# A nanobody on the acidic face of a HEAT repeat protein

The surface covered by this nanobody is a patch of helices and connecting loops on a HEAT repeat domain-containing protein from Halobacteria. It is rich in glutamate and includes an exposed methionine near the end of one helix.

Target sequence: MSSRTPEECIELALDESATESEREDAIHELEMANECDELDALVRRESLSDGLRQRALQALATPQCDTMLRRLAGEESLEPSLRQEAESILHERDDQ

Starting nanobody: EVQLVESGGRLVRTGGSLRLSCAASGFTLSDSNTGWFRQAPGKEREVVAAIRVRGGSTWHADFVKGRFTISRDNAKNTVYLQMNSLKPEDTAVYYCAAKDVRRSSSEGRGIQYWGQGTQVTVSS

Co-folded model of the target and the binder:
Amino acid sequence: MSSRTPEECIELALDESATESEREDAIHELEMANECDELDALVRRESLSDGLRQRALQALATPQCDTMLRRLAGEESLEPSLRQEAESILHERDDQ
Amino acid sequence: EVQLVESGGRLVRTGGSLRLSCAASGFTLSDSNTGWFRQAPGKEREVVAAIRVRGGSTWHADFVKGRFTISRDNAKNTVYLQMNSLKPEDTAVYYCAAKDVRRSSSEGRGIQYWGQGTQVTVSS
């Protein structure tokens, strides 16, 4: 059987009437499914809380999402704390 | 042939413990994000816990934190869910699910592999 579609997960993550737990669950489903494009979109969404944006950023810490994570680390319009976190994730992986 | 096979579901009393297993064949769990979902009658399937590729960082839903623990044994290509302090609300079919994160995103979206499920029933 199937989980939510990536589109349904995005809708739930962006739904301000949903509980924080439901919105986090949607991000974890995207993480499990390794949906790099959708996770990147959430990191860039200024309307999301810092916690949810950070959760989405951590979910990008997989080999398949490496190109996306490197783009975020170099994205001058992205908040410095998120850029620094993206670099930290990349450095931890490079040290391994 | 790719397979995920869950086992260990059974009837237990409230407060009891149970360990579910999910054995994978045809792919390597250490190259995959793996997790447990559950579906109770009349409810939507919900994510319970997940373990990330390689390094094995884990996540657990708030409704199971402190009670359930996901783990993986790479040598056995098996993921587990240790379930403690069981409640009637935990009654559900539990599914193992996986996504091979070495594959390109263009080869398919969403979870790639699902098990057939194992029934957990918690009686009062």

All structures here are computed, and every statement about binding rests on a prediction for the interface, not on a measurement. Residues are numbered sequentially along each chain, without an antibody numbering scheme. Each mutant is made from, and compared with, the best nanobody so far, called the template.

## Around the target's M32 and E35

In the starting model, the target's M32 lies against the binder's N33, F37, A50 and I111. Nearby, the binder's R109 forms salt bridges with the target's E7, E35 and E38.

With G to A at position 110, in CDR3, predicted affinity decreases sharply. The template's G110 makes a backbone hydrogen bond to the target's E35, whereas the mutant cannot be placed reliably on the target. The added methyl group may crowd this close approach or disfavor a backbone conformation that glycine adopts easily.

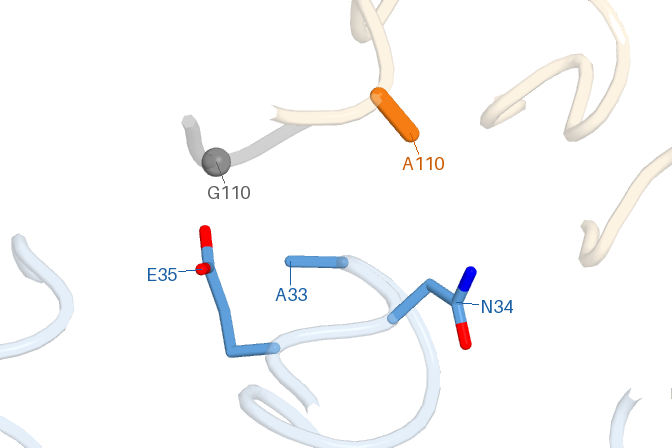
G to A at position 110, overlaid on the template's pose by target A33, N34 and E35, with the old side chain gray, the new one orange and target residues blue. These views use one predicted model apiece and draw its polar contacts as dashes; the discussion ignores those that don't recur across predictions.

A mutant combining G to V at position 35 in CDR1 with R to H at position 102 in CDR3 is much less likely to bind, by the model. The original residues only graze the target, at M32 and Q64 respectively, and the mutant has no dependable binding geometry. Valine may lack room beside the methionine, but neither mutation is tested alone.

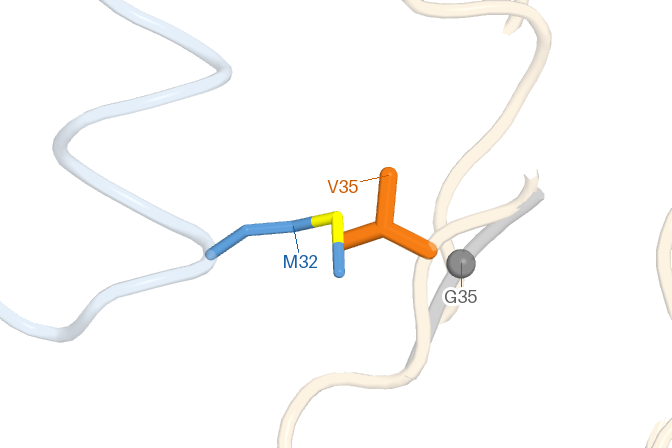
G to V at position 35, overlaid on the template's pose near target M32.

N to P at position 33, in CDR1, gives a nanobody predicted to bind far worse. The asparagine hydrogen-bonds to the backbone of the target's E31 and rests against M32 beside it. Proline cannot donate a hydrogen bond and restricts the main chain, either of which could explain why no convincing complex emerges.

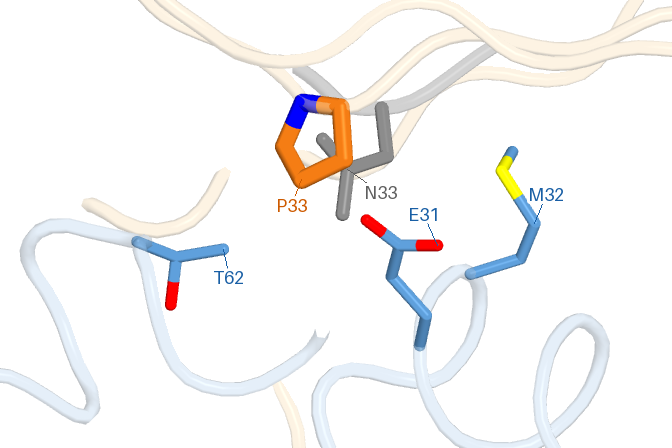
N to P at position 33, with target E31, M32 and T62.

## CDR3 along the target's loops

Predicted affinity decreases with K to Q at position 99. The lysine lies across the target's A33 and N34, while the glutamine mutant's placement is uncertain. A shorter, neutral side chain may provide less contact and less attraction to the acidic surroundings.

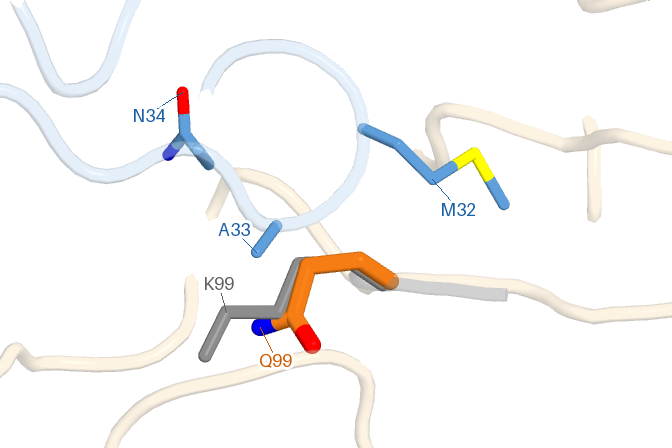
K to Q at position 99, with target M32, A33 and N34.

With S to G at position 104, predicted affinity increases, and the mutant becomes the template. Neither residue keeps a steady contact with the target, but the neighbors adjust. The binder's V101 gains contact with the target's T62, and its backbone hydrogen bond to the target's Q64 now goes to that residue's main chain. The binder's S105 also bonds to Q64. Glycine probably lets the loop turn into a better-fitting shape.

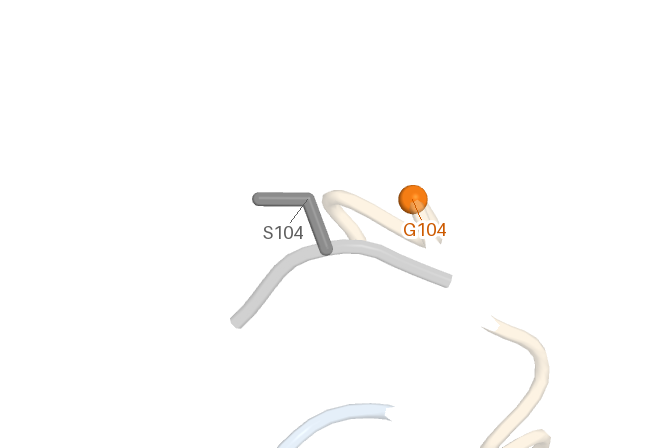
S to G at position 104, with the earlier binder overlaid on the mutant's pose and no target residue close enough to show.

Together, D to S at position 100 and V to P at position 101 make binding much less likely, by the model. The template's D100 only brushes the target's Q64, but V101 bonds to that residue's backbone and sits against the target's N34 and T62. No reliable complex is modelled. Proline, which lacks an amide hydrogen, is the likelier cause, although this pair cannot establish that.

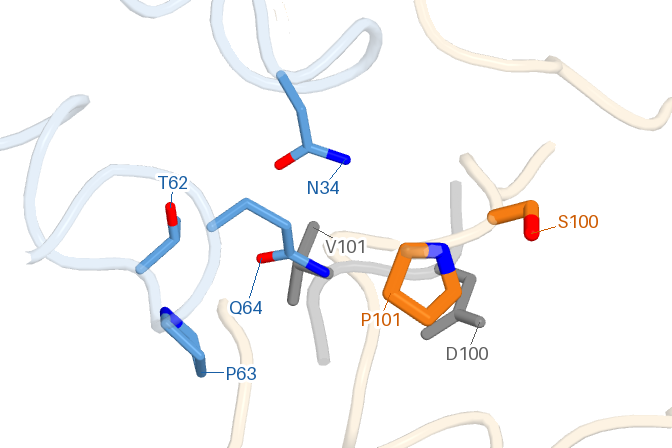
D to S at position 100 and V to P at position 101, with target N34, T62, P63 and Q64.

The mutant carrying S to N at position 105 and S to L at position 106 is predicted to bind far worse. In the template, S105 hydrogen-bonds to the target's Q64 and S106 lightly touches it. Both replacements are bulkier and may distort the turn, but without a trustworthy pose their effects remain unclear.

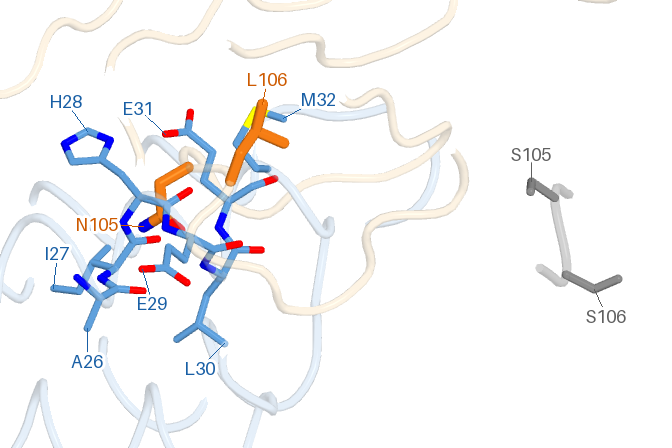
S to N at position 105 and S to L at position 106, overlaid on the template's pose, with target residues A26 through M32.

## CDR2, CDR3 and the target's A61 to Q64 loop

V to W at position 53, in CDR2, increases predicted affinity and is carried forward. Valine scarcely reaches the target's T62 and P63, whereas tryptophan lies against both and hydrogen-bonds to the backbone of A61 in the same loop. The binder's R52 gives up its own bond to that backbone, and its K99 gains one to the backbone of the target's A33. The indole seems well suited here, offering a broad face to proline as well as a hydrogen bond donor.

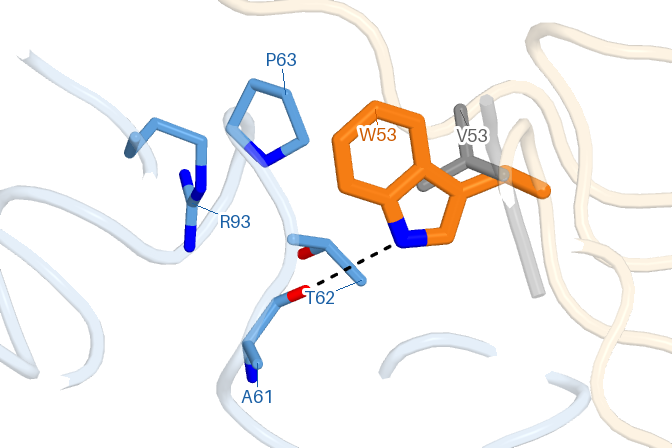
V to W at position 53, with target A61, T62, P63 and R93.

On its own, V to P at position 101 causes a large decrease in predicted affinity. Valine's contacts with the target's N34 and T62, and its backbone pairing with Q64, give way to an unresolved arrangement. Proline is thus sufficient to disrupt the modelled interface, plausibly by preventing that pairing or bending the loop.

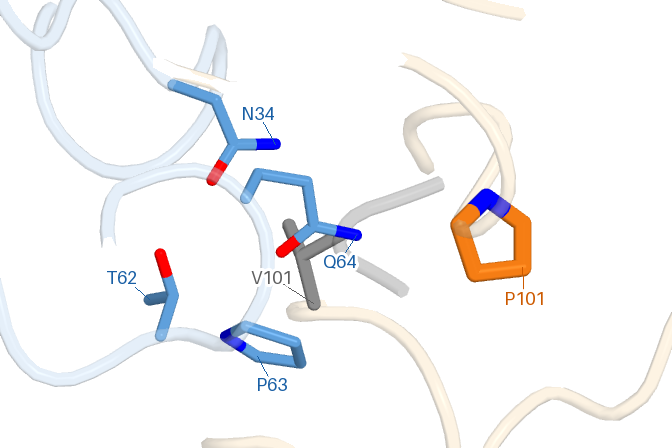
V to P at position 101, with target N34, T62, P63 and Q64.

D to S at position 100 alone leaves predicted affinity essentially unchanged, and the template keeps its aspartate. Serine, like aspartate, only skims the target's Q64, and it also brushes N34. The binder's R52 gains a bond to the backbone of the target's Q58, while its K99 loses contact with the target's N34. This tolerance further implicates proline in the earlier double mutant.

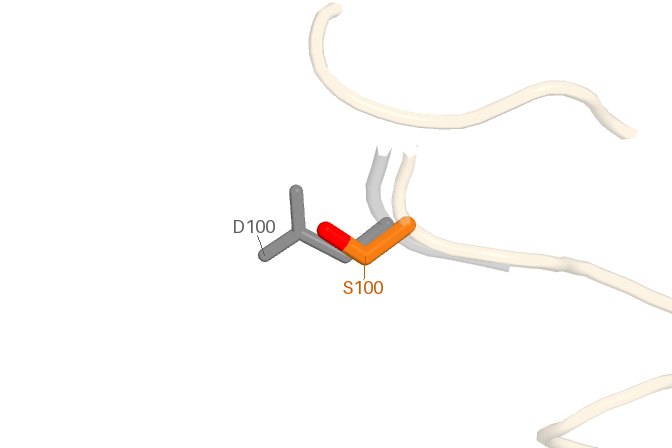
D to S at position 100, with no target residue close enough to show.

When T to L at position 34 in CDR1 accompanies G to N at position 110, the nanobody is far less likely to bind, by the model. The template's T34 hardly meets the target's M32, while G110 bonds to the target's E35. The mutant has no credible pose. Losing glycine could be enough, as it is with alanine, though leucine may contribute.

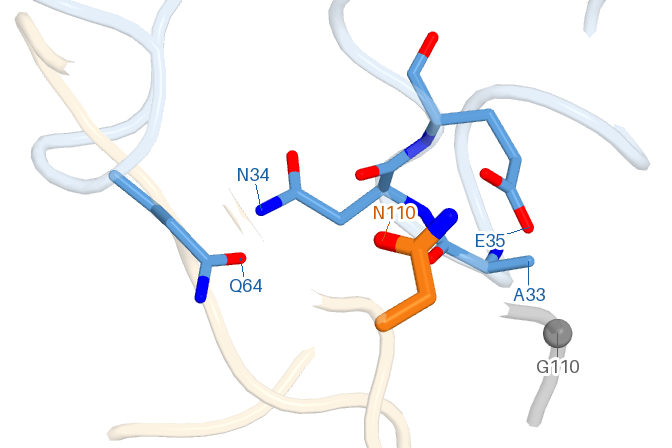
G to N at position 110, overlaid on the template's pose near target A33, N34, E35 and Q64.

T to M at position 34 with R to F at position 52 yields a mutant predicted to bind better, and both mutations enter the template. Position 34 remains at the fringe of the target's M32. In CDR2, arginine's salt bridge to the target's E31 is replaced by an aromatic ring lying against both E31 and M32. The binder's R54 now hydrogen-bonds to the target's Q58, contacts A61 and forms a salt bridge with E92.

These gains appear to outweigh the loss of the bonds from the binder's W53 and K99 to the target backbone, and of its W114 contact with the target's S3. The visible changes center on CDR2, but the credit cannot be divided between the mutations.

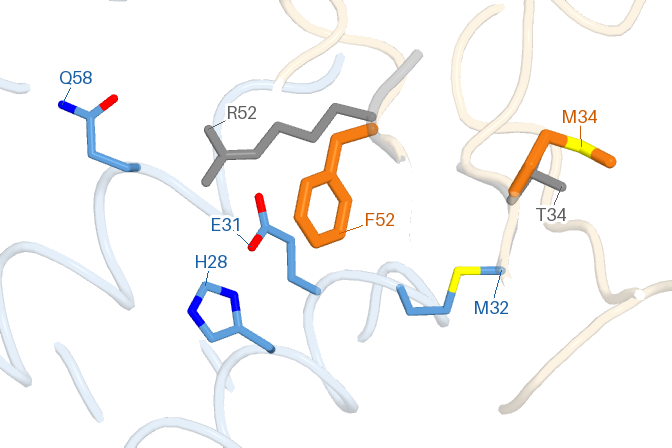
R to F at position 52 and T to M at position 34, with target H28, E31, M32 and Q58.

## The center of the site and its rim

Predicted affinity decreases steeply with V to D at position 101 and I to R at position 111. The valine normally contacts the target's N34 and T62, and the isoleucine covers its M32 and A33. The model cannot settle on a complex for the mutant. Burying charges in place of these nonpolar groups is probably costly, though either mutation could dominate.

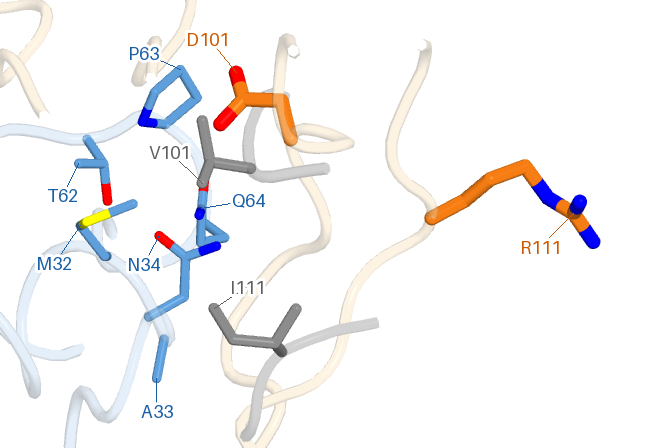
V to D at position 101 and I to R at position 111, with target M32 to N34 and T62 to Q64.

A nanobody with A to G at position 98 and G to S at position 110 is predicted to bind worse. Position 98 loses its faint contact with the target's M32, and S110 merely grazes the target's A33 and E35, without glycine's backbone bond. The binder's R54 also loses its contacts with the target's Q58, A61 and E92. New contacts from the binder's N33, A50 and R103 apparently do not compensate.

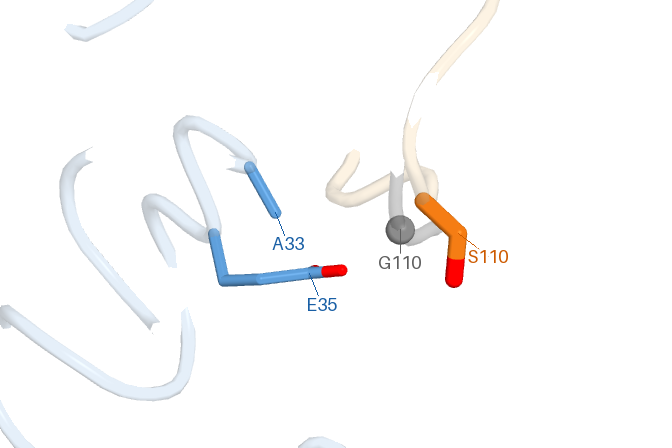
G to S at position 110, with target A33 and E35.

K to N at position 99 makes binding less likely, by the model. Asparagine still contacts the target's A33 and adds a hydrogen bond to its backbone, but no longer reaches N34. The binder's V101 trades contact with the target's N34 for P63, and its D100 loses a backbone bond that the current template makes to the target's Q64. The new hydrogen bond seems a poor substitute for lysine's reach and charge.

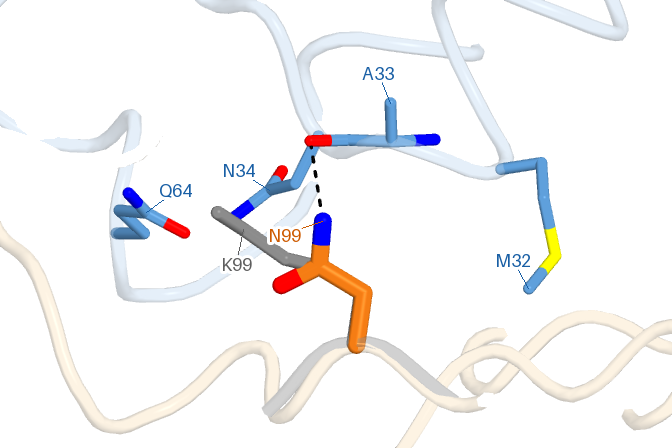
K to N at position 99, with target M32, A33, N34 and Q64.

Combining M to T at position 34, a reversion, with G to I at position 110 greatly decreases predicted affinity. The nanobody shifts on the target, so that position 34 brushes the target's M1 instead of M32. I110 has no stable contact to replace glycine's bond to the target's E35, and the binder's R54 leaves the target's Q58, A61 and E92. Despite some new packing on the target's M1 and M32, the result fits a need for glycine at 110, although the reversion may share responsibility.

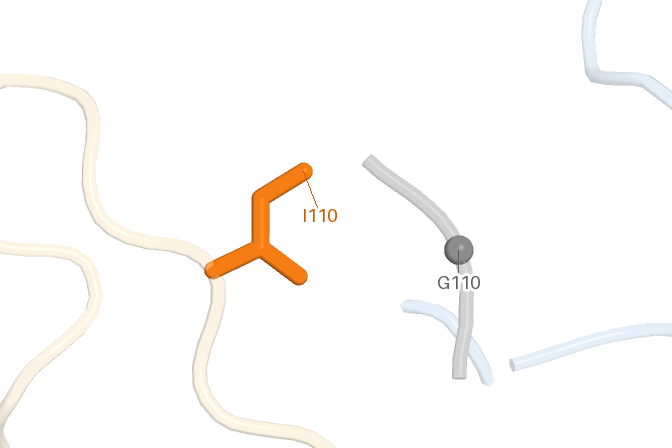
G to I at position 110, with the template overlaid on the mutant's pose and no target residue close enough to show.

With K to E at position 99, the mutant is predicted to bind far worse. Lysine's fit against the target's A33 and N34 is replaced by no well-defined complex. Repulsion from the target's nearby E31 and E35 would explain why a negative charge fares worse than either neutral amide.

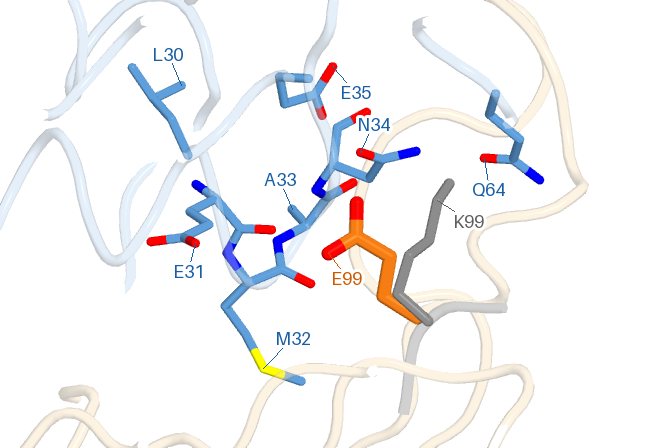
K to E at position 99, overlaid on the template's pose near target L30 to E35 and Q64.

D to R at position 100 together with G to H at position 104 leaves the nanobody much less likely to bind, by the model. Where glycine only skims the target's Q64, histidine contacts P63 and bonds to its backbone. Arginine, however, lacks aspartate's backbone bond to the target's Q64, and the binder's R54 loses its bond to the target's Q58. These exchanges do not readily explain so large a decrease, and loop strain may contribute.

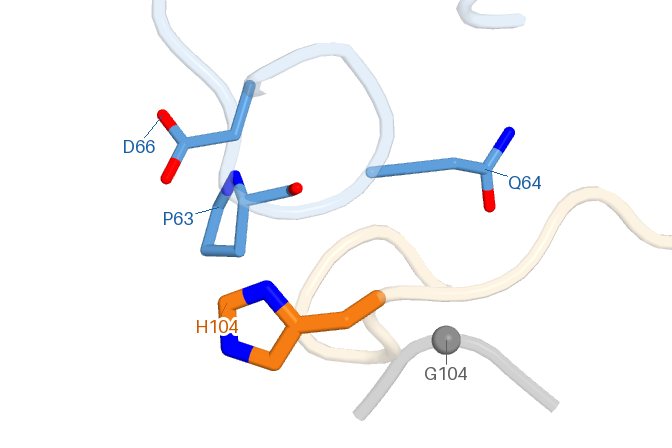
G to H at position 104, with target P63, Q64 and D66.

For G to I at position 35 with R to N at position 54, predicted affinity decreases sharply. The template's R54 bonds to the target's Q58, lies against A61 and I89, and pairs with E92, a span that short, neutral asparagine is unlikely to cover. Isoleucine also adds bulk where glycine just meets the target's M32. Either could account for the absence of a reliable pose.

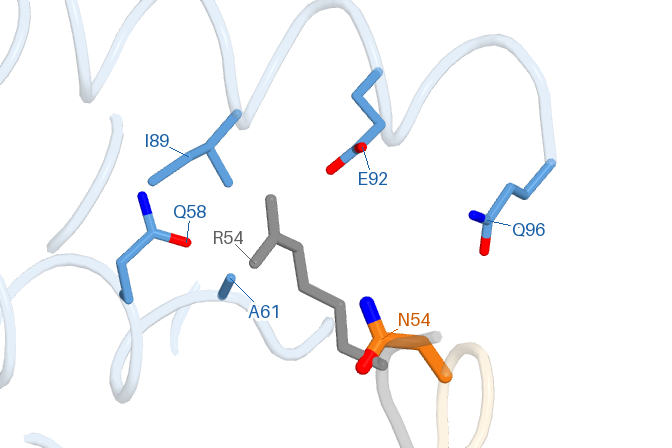
R to N at position 54, overlaid on the template's pose near target Q58, A61, I89 and E92.

## The interface as a whole

The best design carries T to M at position 34, R to F at position 52, V to W at position 53 and S to G at position 104. It is predicted to bind far better than the starting nanobody, and its interface is modelled with confidence.

Final nanobody: EVQLVESGGRLVRTGGSLRLSCAASGFTLSDSNMGWFRQAPGKEREVVAAIFWRGGSTWHADFVKGRFTISRDNAKNTVYLQMNSLKPEDTAVYYCAAKDVRRGSSEGRGIQYWGQGTQVTVSS

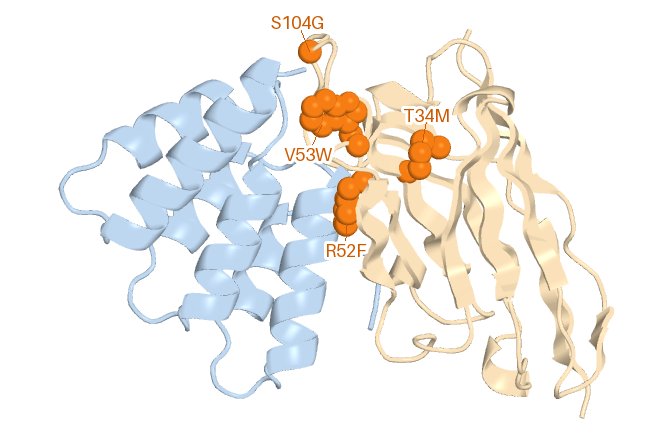
The final complex, with the target pale blue, the binder pale orange and side chains that differ from the start shown as orange spheres.

The predictions favor a binder that surrounds the target's M32 with nonpolar side chains, here F37, F52 and I111, while N33 bonds to the adjacent target backbone. They favor tryptophan at 53 against the target's T62 and P63, and long, positive side chains on this acidic face: R54 toward the target's E92, K99 over A33 and N34, and R109 toward E35 and E38.

In CDR3, the predictions also depend on the backbone. They favor valine at 101 with its main chain paired to the target's Q64, glycine at 104 in the turn, and glycine at 110 beside the target's E35, while position 100 tolerates serine. They argue against proline at 33 or 101, an amide or acid at 99, and added side chains at 110. Bulk at 35, 105 or 106 and charge at 101 or 111 also look unfavorable, though that evidence comes only from paired mutations.